# A nanobody against a Novosphingobium helix-turn-helix regulator

The surface this nanobody covered had two parts: an extended stretch near the target's N-terminus and a helical patch near its C-terminus. The target was a helix-turn-helix transcriptional regulator from Novosphingobium. All structures and outcomes here were computed, and none was checked by experiment.

Target sequence: MSLIEWRRQSMESKLIRATPALSPREHDVLMLCAKGNTDDGIAEALHISHSTVRFHMRNACTKLDAVNRRHAIYRACSLGCLGPEKH

Starting nanobody: QVQLAETGGGLVQPGGARTLSCAASESIIRTYDLGWYRQAPGKPRELVAEILRNGETFYGDSLKGRFTISRDNAANTVNLQMNNLAPEDTALYYCNARRTRRGVFIDYWGQGTQVTVSS

The predicted pose of the binder on its target:
Amino acid sequence: MSLIEWRRQSMESKLIRATPALSPREHDVLMLCAKGNTDDGIAEALHISHSTVRFHMRNACTKLDAVNRRHAIYRACSLGCLGPEKH
Amino acid sequence: QVQLAETGGGLVQPGGARTLSCAASESIIRTYDLGWYRQAPGKPRELVAEILRNGETFYGDSLKGRFTISRDNAANTVNLQMNNLAPEDTALYYCNARRTRRGVFIDYWGQGTQVTVSS
């Protein structure tokens, strides 16, 4: 199969797919960010390092096809995977 | 059925400019998040730009402010203005329309238009 053929087959018109689930830490980091906390505030609230906050944020962005945290928050809200659970 | 149709690709010299256009139905243009992605050979597909239903825009970090996405509701298109093109911008560019439902992405993809920046 040629490279051109491979690309065409990979880009079929309509696609419905499940998003990867956020880990509990990814969810918590993103939720606290959505509430307006700085990375330092998130790190303090979760008892983790600032670099660990950024690691979880990066992973959340990757799972959500987002280029930054603001984009990730929008997408997570739209997917219904961000917010307090009432069950 | 073809839901998204890209035009505007082709060969361009380094430093040049090009506008890509993606035509879709009025319903898609007005109610979906619209985006441009690109894929160079041997590399993963990457988000170039997205314009949300509310008009907010997002750009991939590697673009250094050279690209602009816009929605034209009168023409039923989403457009990508690319300036100061470099060989690293050579890729197959895909139009995307995305809607989200609980837990899922619902995507339409175009067939792609090739942009080649000559060295």
């Amino acid at each position: 199969m040629s490279l051109i053929e491979w690309r065409r087959q990979s880009m079929e018109s309509k696609l419905i797919r499940a998003t990867p689930a956020l880990s509990p830490r990814e969810h918590d980091v993103l939720m606290l960010c959505a509430k307006g906390n700085t990375d330092d505030g998130i790190a303090e609230a979760l008892h983790i390092s600032h670099s660990t906050v950024r690691f979880h944020m990066r992973n959340a962005c990757t799972k959500l096809d987002a280029v930054n945290r603001r984009h990730a928050i929008y997408r997570a809200c739209s997917l219904g995977c961000l917010g307090p659970e009432k069950h | 059925q073809v839901q998204l149709a890209e035009t505007g690709g082709g060969l361009v010299q380094p430093g040049g400019a090009r506008t890509l256009s993606c035509a879709a139905s009025e319903s898609i243009i007005r109610t979906y998040d619209l985006g441009w992605y690109r894929q160079a050979p041997g590399k993963p597909r990457e988000l170039v730009a997205e314009i949300l239903r509310n008009g907010e825009t997002f750009y991939g970090d590697s673009l250094k402010g050279r690209f602009t996405i816009s929605r034209d509701n009168a023409a039923n298109t989403v457009n990508l203005q690319m300036n100061n093109l470099a060989p690293e911008d050579t890729a197959l560019y895909y139009c995307n329309a995305r809607r989200t439902r609980r837990g899922v992405f619902i995507d339409y993809w175009g067939q792609g238009t090739q942009v080649t920046v000559s060295s």

Numbering runs sequentially along each chain and follows no antibody scheme. At the start, the binder's CDR3 loop paired backbone to backbone with the strand carrying the target's Leu15 and Arg17. CDR1 and CDR2 met the helix carrying its Arg70, His71, Tyr74 and Arg75. Each candidate was built on the best design so far.

## 1. Position 104 in CDR3

The binder with Val104Glu was predicted to bind about as avidly as the starting design, which was kept. Valine had packed on the target's Arg17. Glutamate touched both Ile16 and Arg17 but formed no salt bridge, which may explain why its charge brought no benefit.

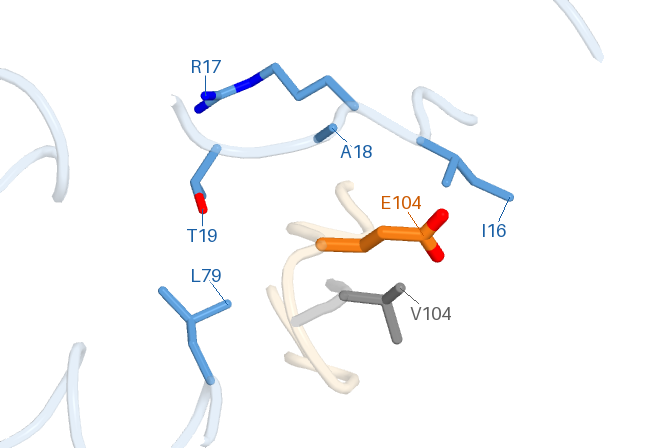
Val104Glu near the target's Ile16 and Arg17, with the old side chain gray, the new one orange and target residues blue. These views use one predicted model apiece and draw its polar contacts as dashes; a bond that most other predictions lack is treated as absent in the text.

## 2. Positions 56, 106 and 107

Glu56Tyr + Ile106Thr + Asp107Glu looked, in the model, like a far worse binder than the starting design. The complex could not be placed reliably. Originally, Glu56 in CDR2 and Asp107 in CDR3 formed salt bridges with the target's Arg70 and Arg17, respectively, while Ile106 packed on its Ile16. Removing one acid, lengthening another or trimming the hydrophobic contact could each have contributed.

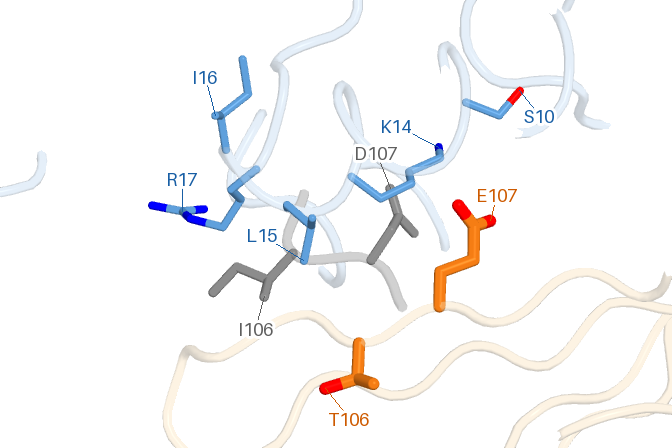
Asp107Glu + Ile106Thr beside the target's Lys14 to Arg17.

## 3. Positions 33, 100 and 107

With Asp33Trp + Thr100Trp + Asp107Trp in place, predicted binding was far weaker than at the start. No dependable structure emerged. Asp33 in CDR1 had hydrogen-bonded to the target's Tyr74, Thr100 in CDR3 had rested on its Ser78 and Leu79, and Asp107 had paired with its Arg17. Three bulky rings probably crowded the interface, besides removing two acids from a positively charged neighborhood.

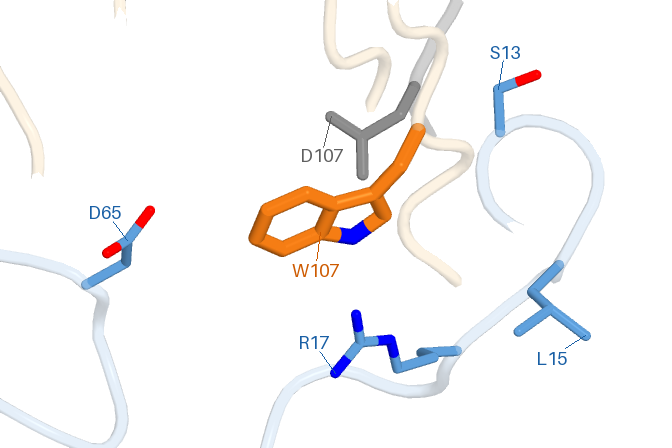
Asp107Trp with the target's Ser13, Leu15, Arg17 and Asp65.

## 4. Positions 53, 59, 101 and 106

Next to the starting design, Arg53Lys + Tyr59Thr + Arg101Gly + Ile106Leu was expected to bind worse. Its position on the target was uncertain. Arg53 in CDR2 had hydrogen-bonded to the target's Tyr74 and Ile106 had packed on its Ile16, whereas the binder's Tyr59 and Arg101 only grazed the surface. These contacts did not single out a cause.

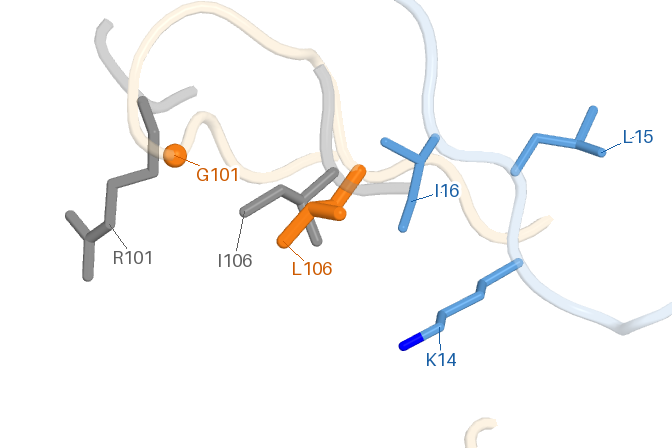
Ile106Leu + Arg101Gly, shown with the target's Lys14, Leu15 and Ile16.

## 5. Positions 50, 59, 104 and 105

The model estimated that Glu50Gln + Tyr59Ile + Val104Ala + Phe105Tyr greatly diminished binding. It found no convincing arrangement for the pair. Glu50 in CDR2 had hydrogen-bonded to the target's His71 and formed a salt bridge with its Arg75, which neutral glutamine cannot do. Phe105 in CDR3 had nestled among the target's Arg17, Thr19, Leu64, Arg75 and Leu79, where a hydroxyl might fit poorly. Both were plausible causes, but neither was isolated.

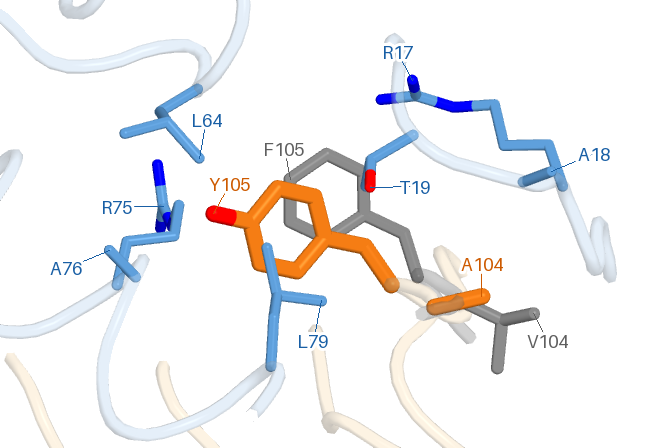
Phe105Tyr + Val104Ala laid onto the earlier design's pose, near the target's Arg17, Leu64, Arg75 and Leu79.

## 6. Positions 56, 58 and 100

The predicted effect of Glu56Gln + Phe58Tyr + Thr100Phe was a large drop in binding, so the starting design remained. No binding geometry could be trusted. Glutamine removed the charge that had paired with the target's Arg70. Tyrosine added a polar group to a CDR2 ring that had lain on the target's Val67, Arg70 and His71, and phenylalanine added bulk by its Ser78 and Leu79. Any of these might have mattered.

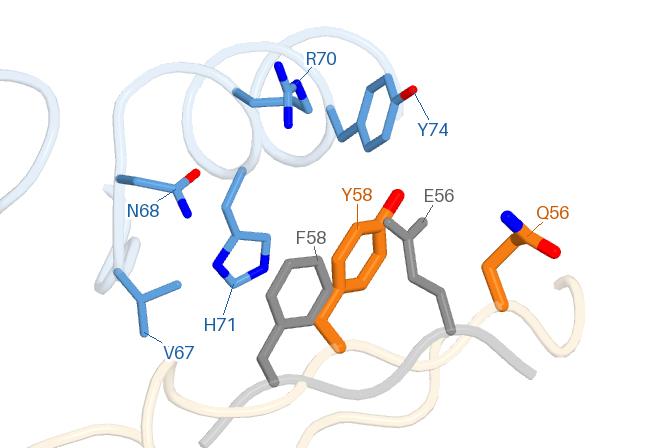
Phe58Tyr + Glu56Gln with the target's Val67, Arg70 and His71.

## 7. Positions 53, 98 and 102

The binder with Arg53Lys + Arg98Lys + Arg102Lys was predicted to bind more avidly than the starting design, and became the best design so far. Lys53 kept the hydrogen bond to the target's Tyr74, and Lys102 stayed peripheral.

In CDR3, Arg98 had formed a salt bridge with the target's Asp65 while sitting near two like charges, its Arg17 and Arg75. Lysine kept the bridge and packed on Arg75 without that close charge encounter, though it remained near Arg17. The binder's Asp33 also gained a salt bridge to Arg75. Reduced repulsion was a reasonable explanation, although three changes came together.

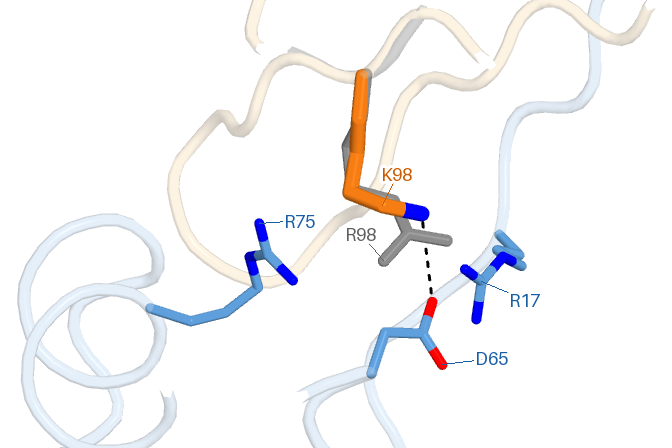
Arg98Lys among the target's Arg17, Asp65 and Arg75, with the old binder laid onto the new pose.

## 8. Position 101 in CDR3

Arg101Ser looked computationally like neither a better nor a worse binder than the best design so far, and was not kept. Arginine and serine both just brushed the target's Leu79, suggesting that the long charged side chain contributed little.

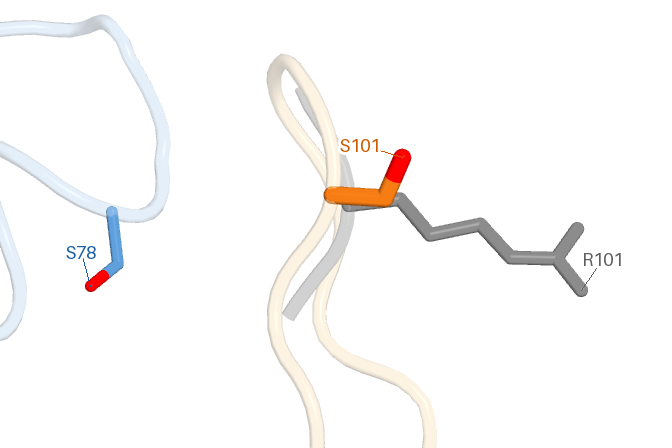
Arg101Ser near the target's Ser78.

## 9. Position 100 in CDR3

With Thr100His in place, modelled binding was about the same as for the best design so far, so threonine stayed. Both residues packed on the target's Ser78 and Leu79. Elsewhere, the salt bridges from the binder's Asp33 and Lys98 disappeared, while its framework Tyr37 gained a hydrogen bond to the target's Asp65. Gains and losses may have balanced.

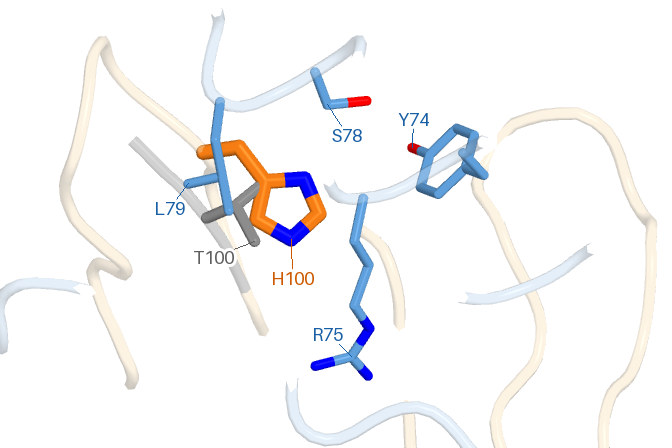
Thr100His beside the target's Ser78 and Leu79.

## 10. Position 98 in CDR3

Next to the best design so far, Lys98Arg was predicted to bind worse. Arginine kept the bridge to the target's Asp65, but again brought its charge close to Arg75, and the binder's Asp33 lost its bridge to that residue. This reversal isolated position 98: lysine's compact charged tip seemed to suit this arginine-flanked site better than a broad guanidinium group. Lysine stayed.

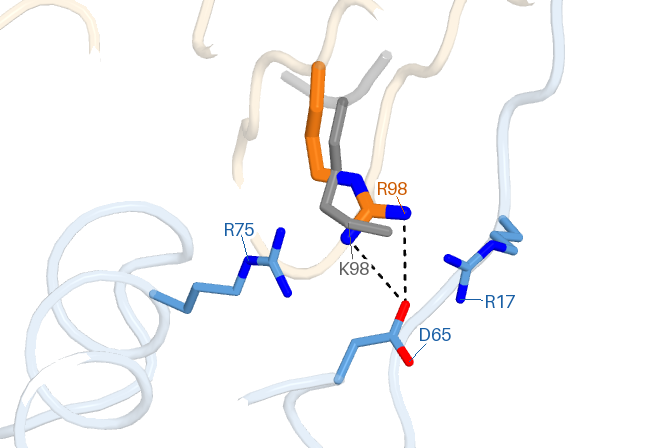
Lys98Arg with the target's Arg17, Asp65 and Arg75.

## 11. Position 59 in CDR2

The model estimated that Tyr59Trp diminished binding relative to the best design so far, and tyrosine was retained. Both rings made only glancing contact with the target's Val67, so the contacts did not explain the loss.

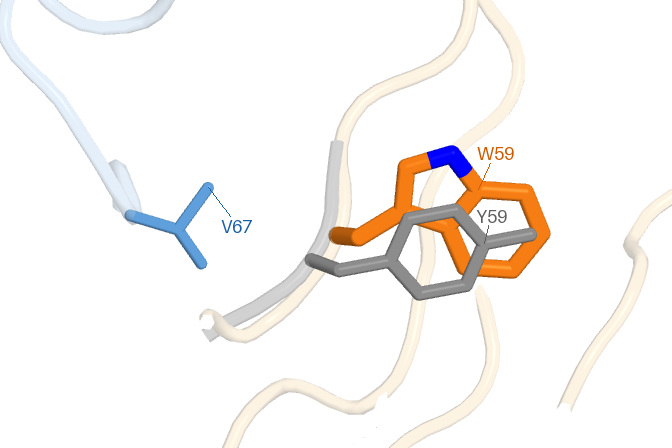
Tyr59Trp near the target's Val67.

## 12. Positions 31, 52, 101 and 104

The predicted effect of Thr31Ser + Leu52Val + Arg101Ser + Val104Glu was improved binding, and this candidate became the best design so far. Position 31 in CDR1 had no lasting contact either way. Val52 in CDR2 still packed on the target's Tyr74, Ser101 stayed marginal, and position 104 shifted from the target's Arg17 to Ile16.

The binder's Tyr37 gained a hydrogen bond to the target's Asp65. However, Asp33 lost its salt bridge, Lys53 and Gly103 each lost a hydrogen bond, and Lys98 came near the charge of the target's Arg75. Shedding positive charge may have helped against this basic surface, but Arg101Ser and Val104Glu had each been neutral alone, so no single change earned the credit.

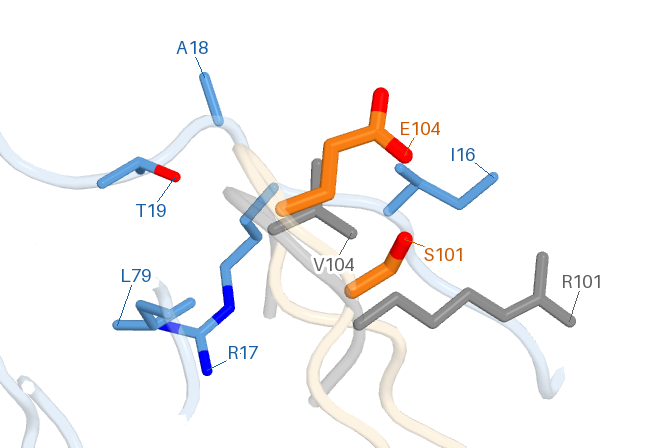
Val104Glu + Arg101Ser, shown with the target's Ile16, Arg17 and Leu79.

## 13. Positions 57, 58, 103 and 106

The binder with Thr57Ser + Phe58Trp + Gly103Asn + Ile106Val was expected to bind less avidly than the best design so far. Trp58 kept the target's Arg70 and His71 and also reached Asn68. But position 57 in CDR2 lost its backbone hydrogen bond to the target's Arg70, position 103 lost one to Thr19, and the shorter Val106 held Lys14 but let go of Ile16. Together these losses may have outweighed the larger ring's extra contact.

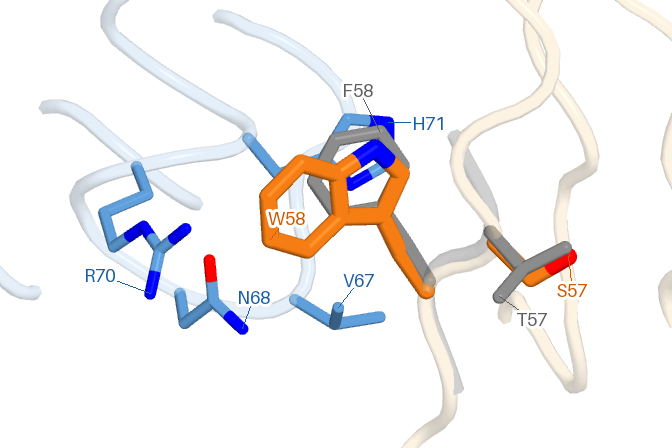
Phe58Trp + Thr57Ser with the target's Asn68, Arg70 and His71.

## 14. Position 103 in CDR3

Gly103Tyr looked, in the model, like a better binder than the best design so far, and took its place. Glycine's backbone had hydrogen-bonded to the target's Thr19, yet tyrosine made no lasting contact. The binder's Phe105 gained packing on the target's Pro20, while Thr100 and Glu104 lost contacts. Replacing a flexible glycine may have reshaped the loop, but the contacts did not explain the gain: the Pro20 contact had also appeared in the previous candidate.

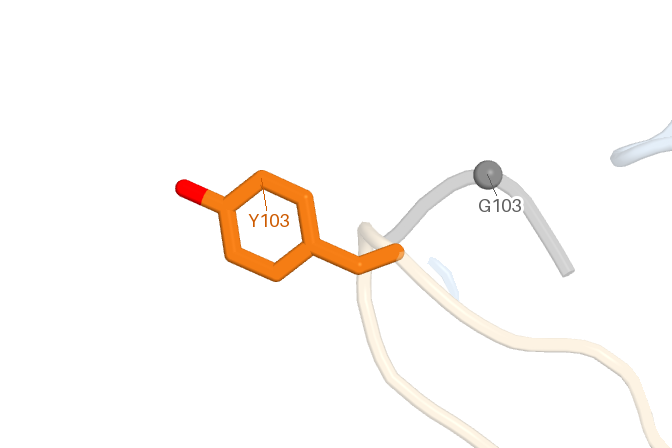
Gly103Tyr with the old binder laid onto the new pose and no target residue close enough to draw.

## 15. Positions 57, 58, 106 and 107

With Thr57Ser + Phe58Leu + Ile106Gly + Asp107Tyr in place, predicted binding was far weaker than for the best design so far. The model could not settle on a complex. The changes removed the ring lying on the target's Arg70 and His71, the side chain against its Lys14, and the acid paired with its Arg17. Both halves of the interface had probably been weakened at once.

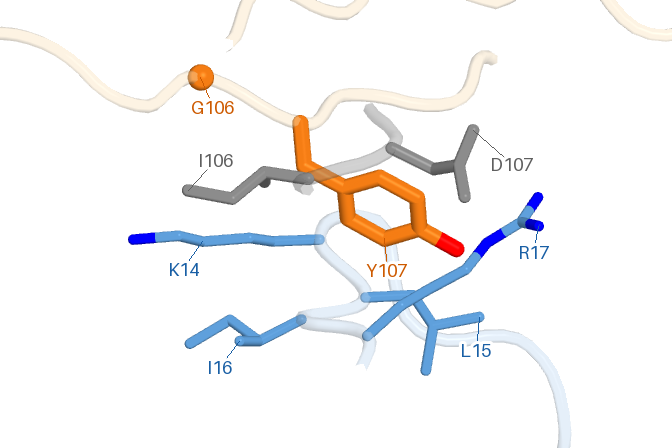
Asp107Tyr + Ile106Gly laid onto the earlier design's pose, beside the target's Lys14 to Arg17.

## 16. Position 50 in CDR2

Next to the best design so far, Glu50Trp was predicted to bind far worse. No credible placement was found. Glutamate had packed on and hydrogen-bonded to the target's His71 while forming a salt bridge with Arg75. Tryptophan removed the charge and added bulk, and either could account for the loss. Here one change was enough.

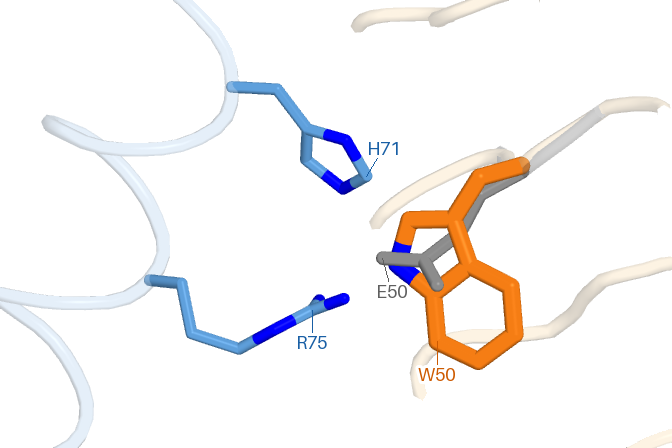
Glu50Trp laid onto the earlier design's pose, with the target's His71 and Arg75.

## 17. Positions 56, 57, 102 and 105

The model estimated that Glu56Gly + Thr57Val + Lys102Tyr + Phe105Tyr greatly diminished binding relative to the best design so far. Positions 56 and 57 lost their salt bridge and backbone hydrogen bond to the target's Arg70. Tyr102 packed on the target's Gly80, and Tyr105 kept phenylalanine's contacts while adding Arg75. The visible losses pointed toward Arg70, though a cost from the tyrosines could not be excluded.

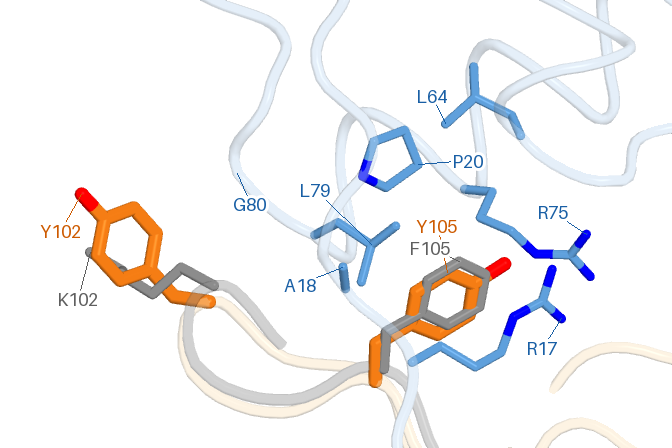
Phe105Tyr + Lys102Tyr with the target's Arg17, Pro20, Arg75, Leu79 and Gly80.

## What the predictions favored

Candidate 14 was the best design overall, with a confidently modelled interface and far stronger predicted binding than the start. It carried Thr31Ser + Leu52Val + Arg53Lys + Arg98Lys + Arg101Ser + Arg102Lys + Gly103Tyr + Val104Glu.

Final nanobody: QVQLAETGGGLVQPGGARTLSCAASESIIRSYDLGWYRQAPGKPRELVAEIVKNGETFYGDSLKGRFTISRDNAANTVNLQMNNLAPEDTALYYCNAKRTSKYEFIDYWGQGTQVTVSS

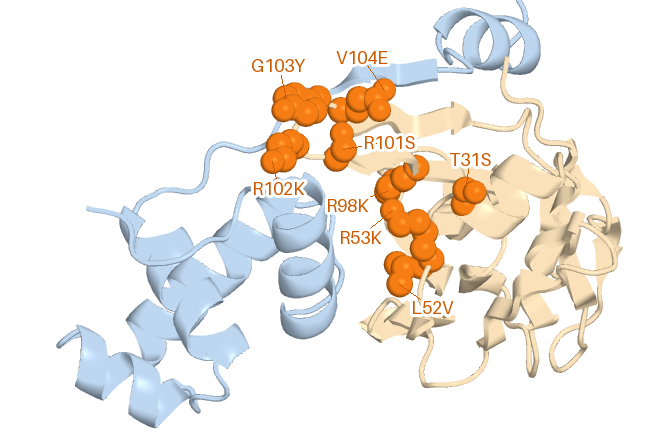
The whole final complex, with the target pale blue, the binder pale orange and side chains that differ from the start as orange spheres.

The predictions favored acids facing the target's arginines: Glu50 at Arg75, Glu56 at Arg70 and Asp107 at Arg17. Only Glu50 was tested alone. Opposite the target's Asp65, they preferred lysine to arginine at binder position 98, with Tyr37 supplying a hydrogen bond.

They also favored keeping the backbone pairing of the binder's Phe105, Asp107 and Trp109 with the target's Arg17, Leu15 and Ser13. Packing came from Phe105 on the target's Pro20 and Leu79, Phe58 on its Arg70 and His71, and Ile106 and Tyr108 on its Lys14. The binder's Asp33 and Val52 held the target's Tyr74.

Room for variation lay mainly at binder positions 100 to 104, with tyrosine favored over glycine at 103. The predictions argued against tryptophan at 50 or 59, against disturbing several established contacts together, and above all against trading away the acids that met this target's arginines.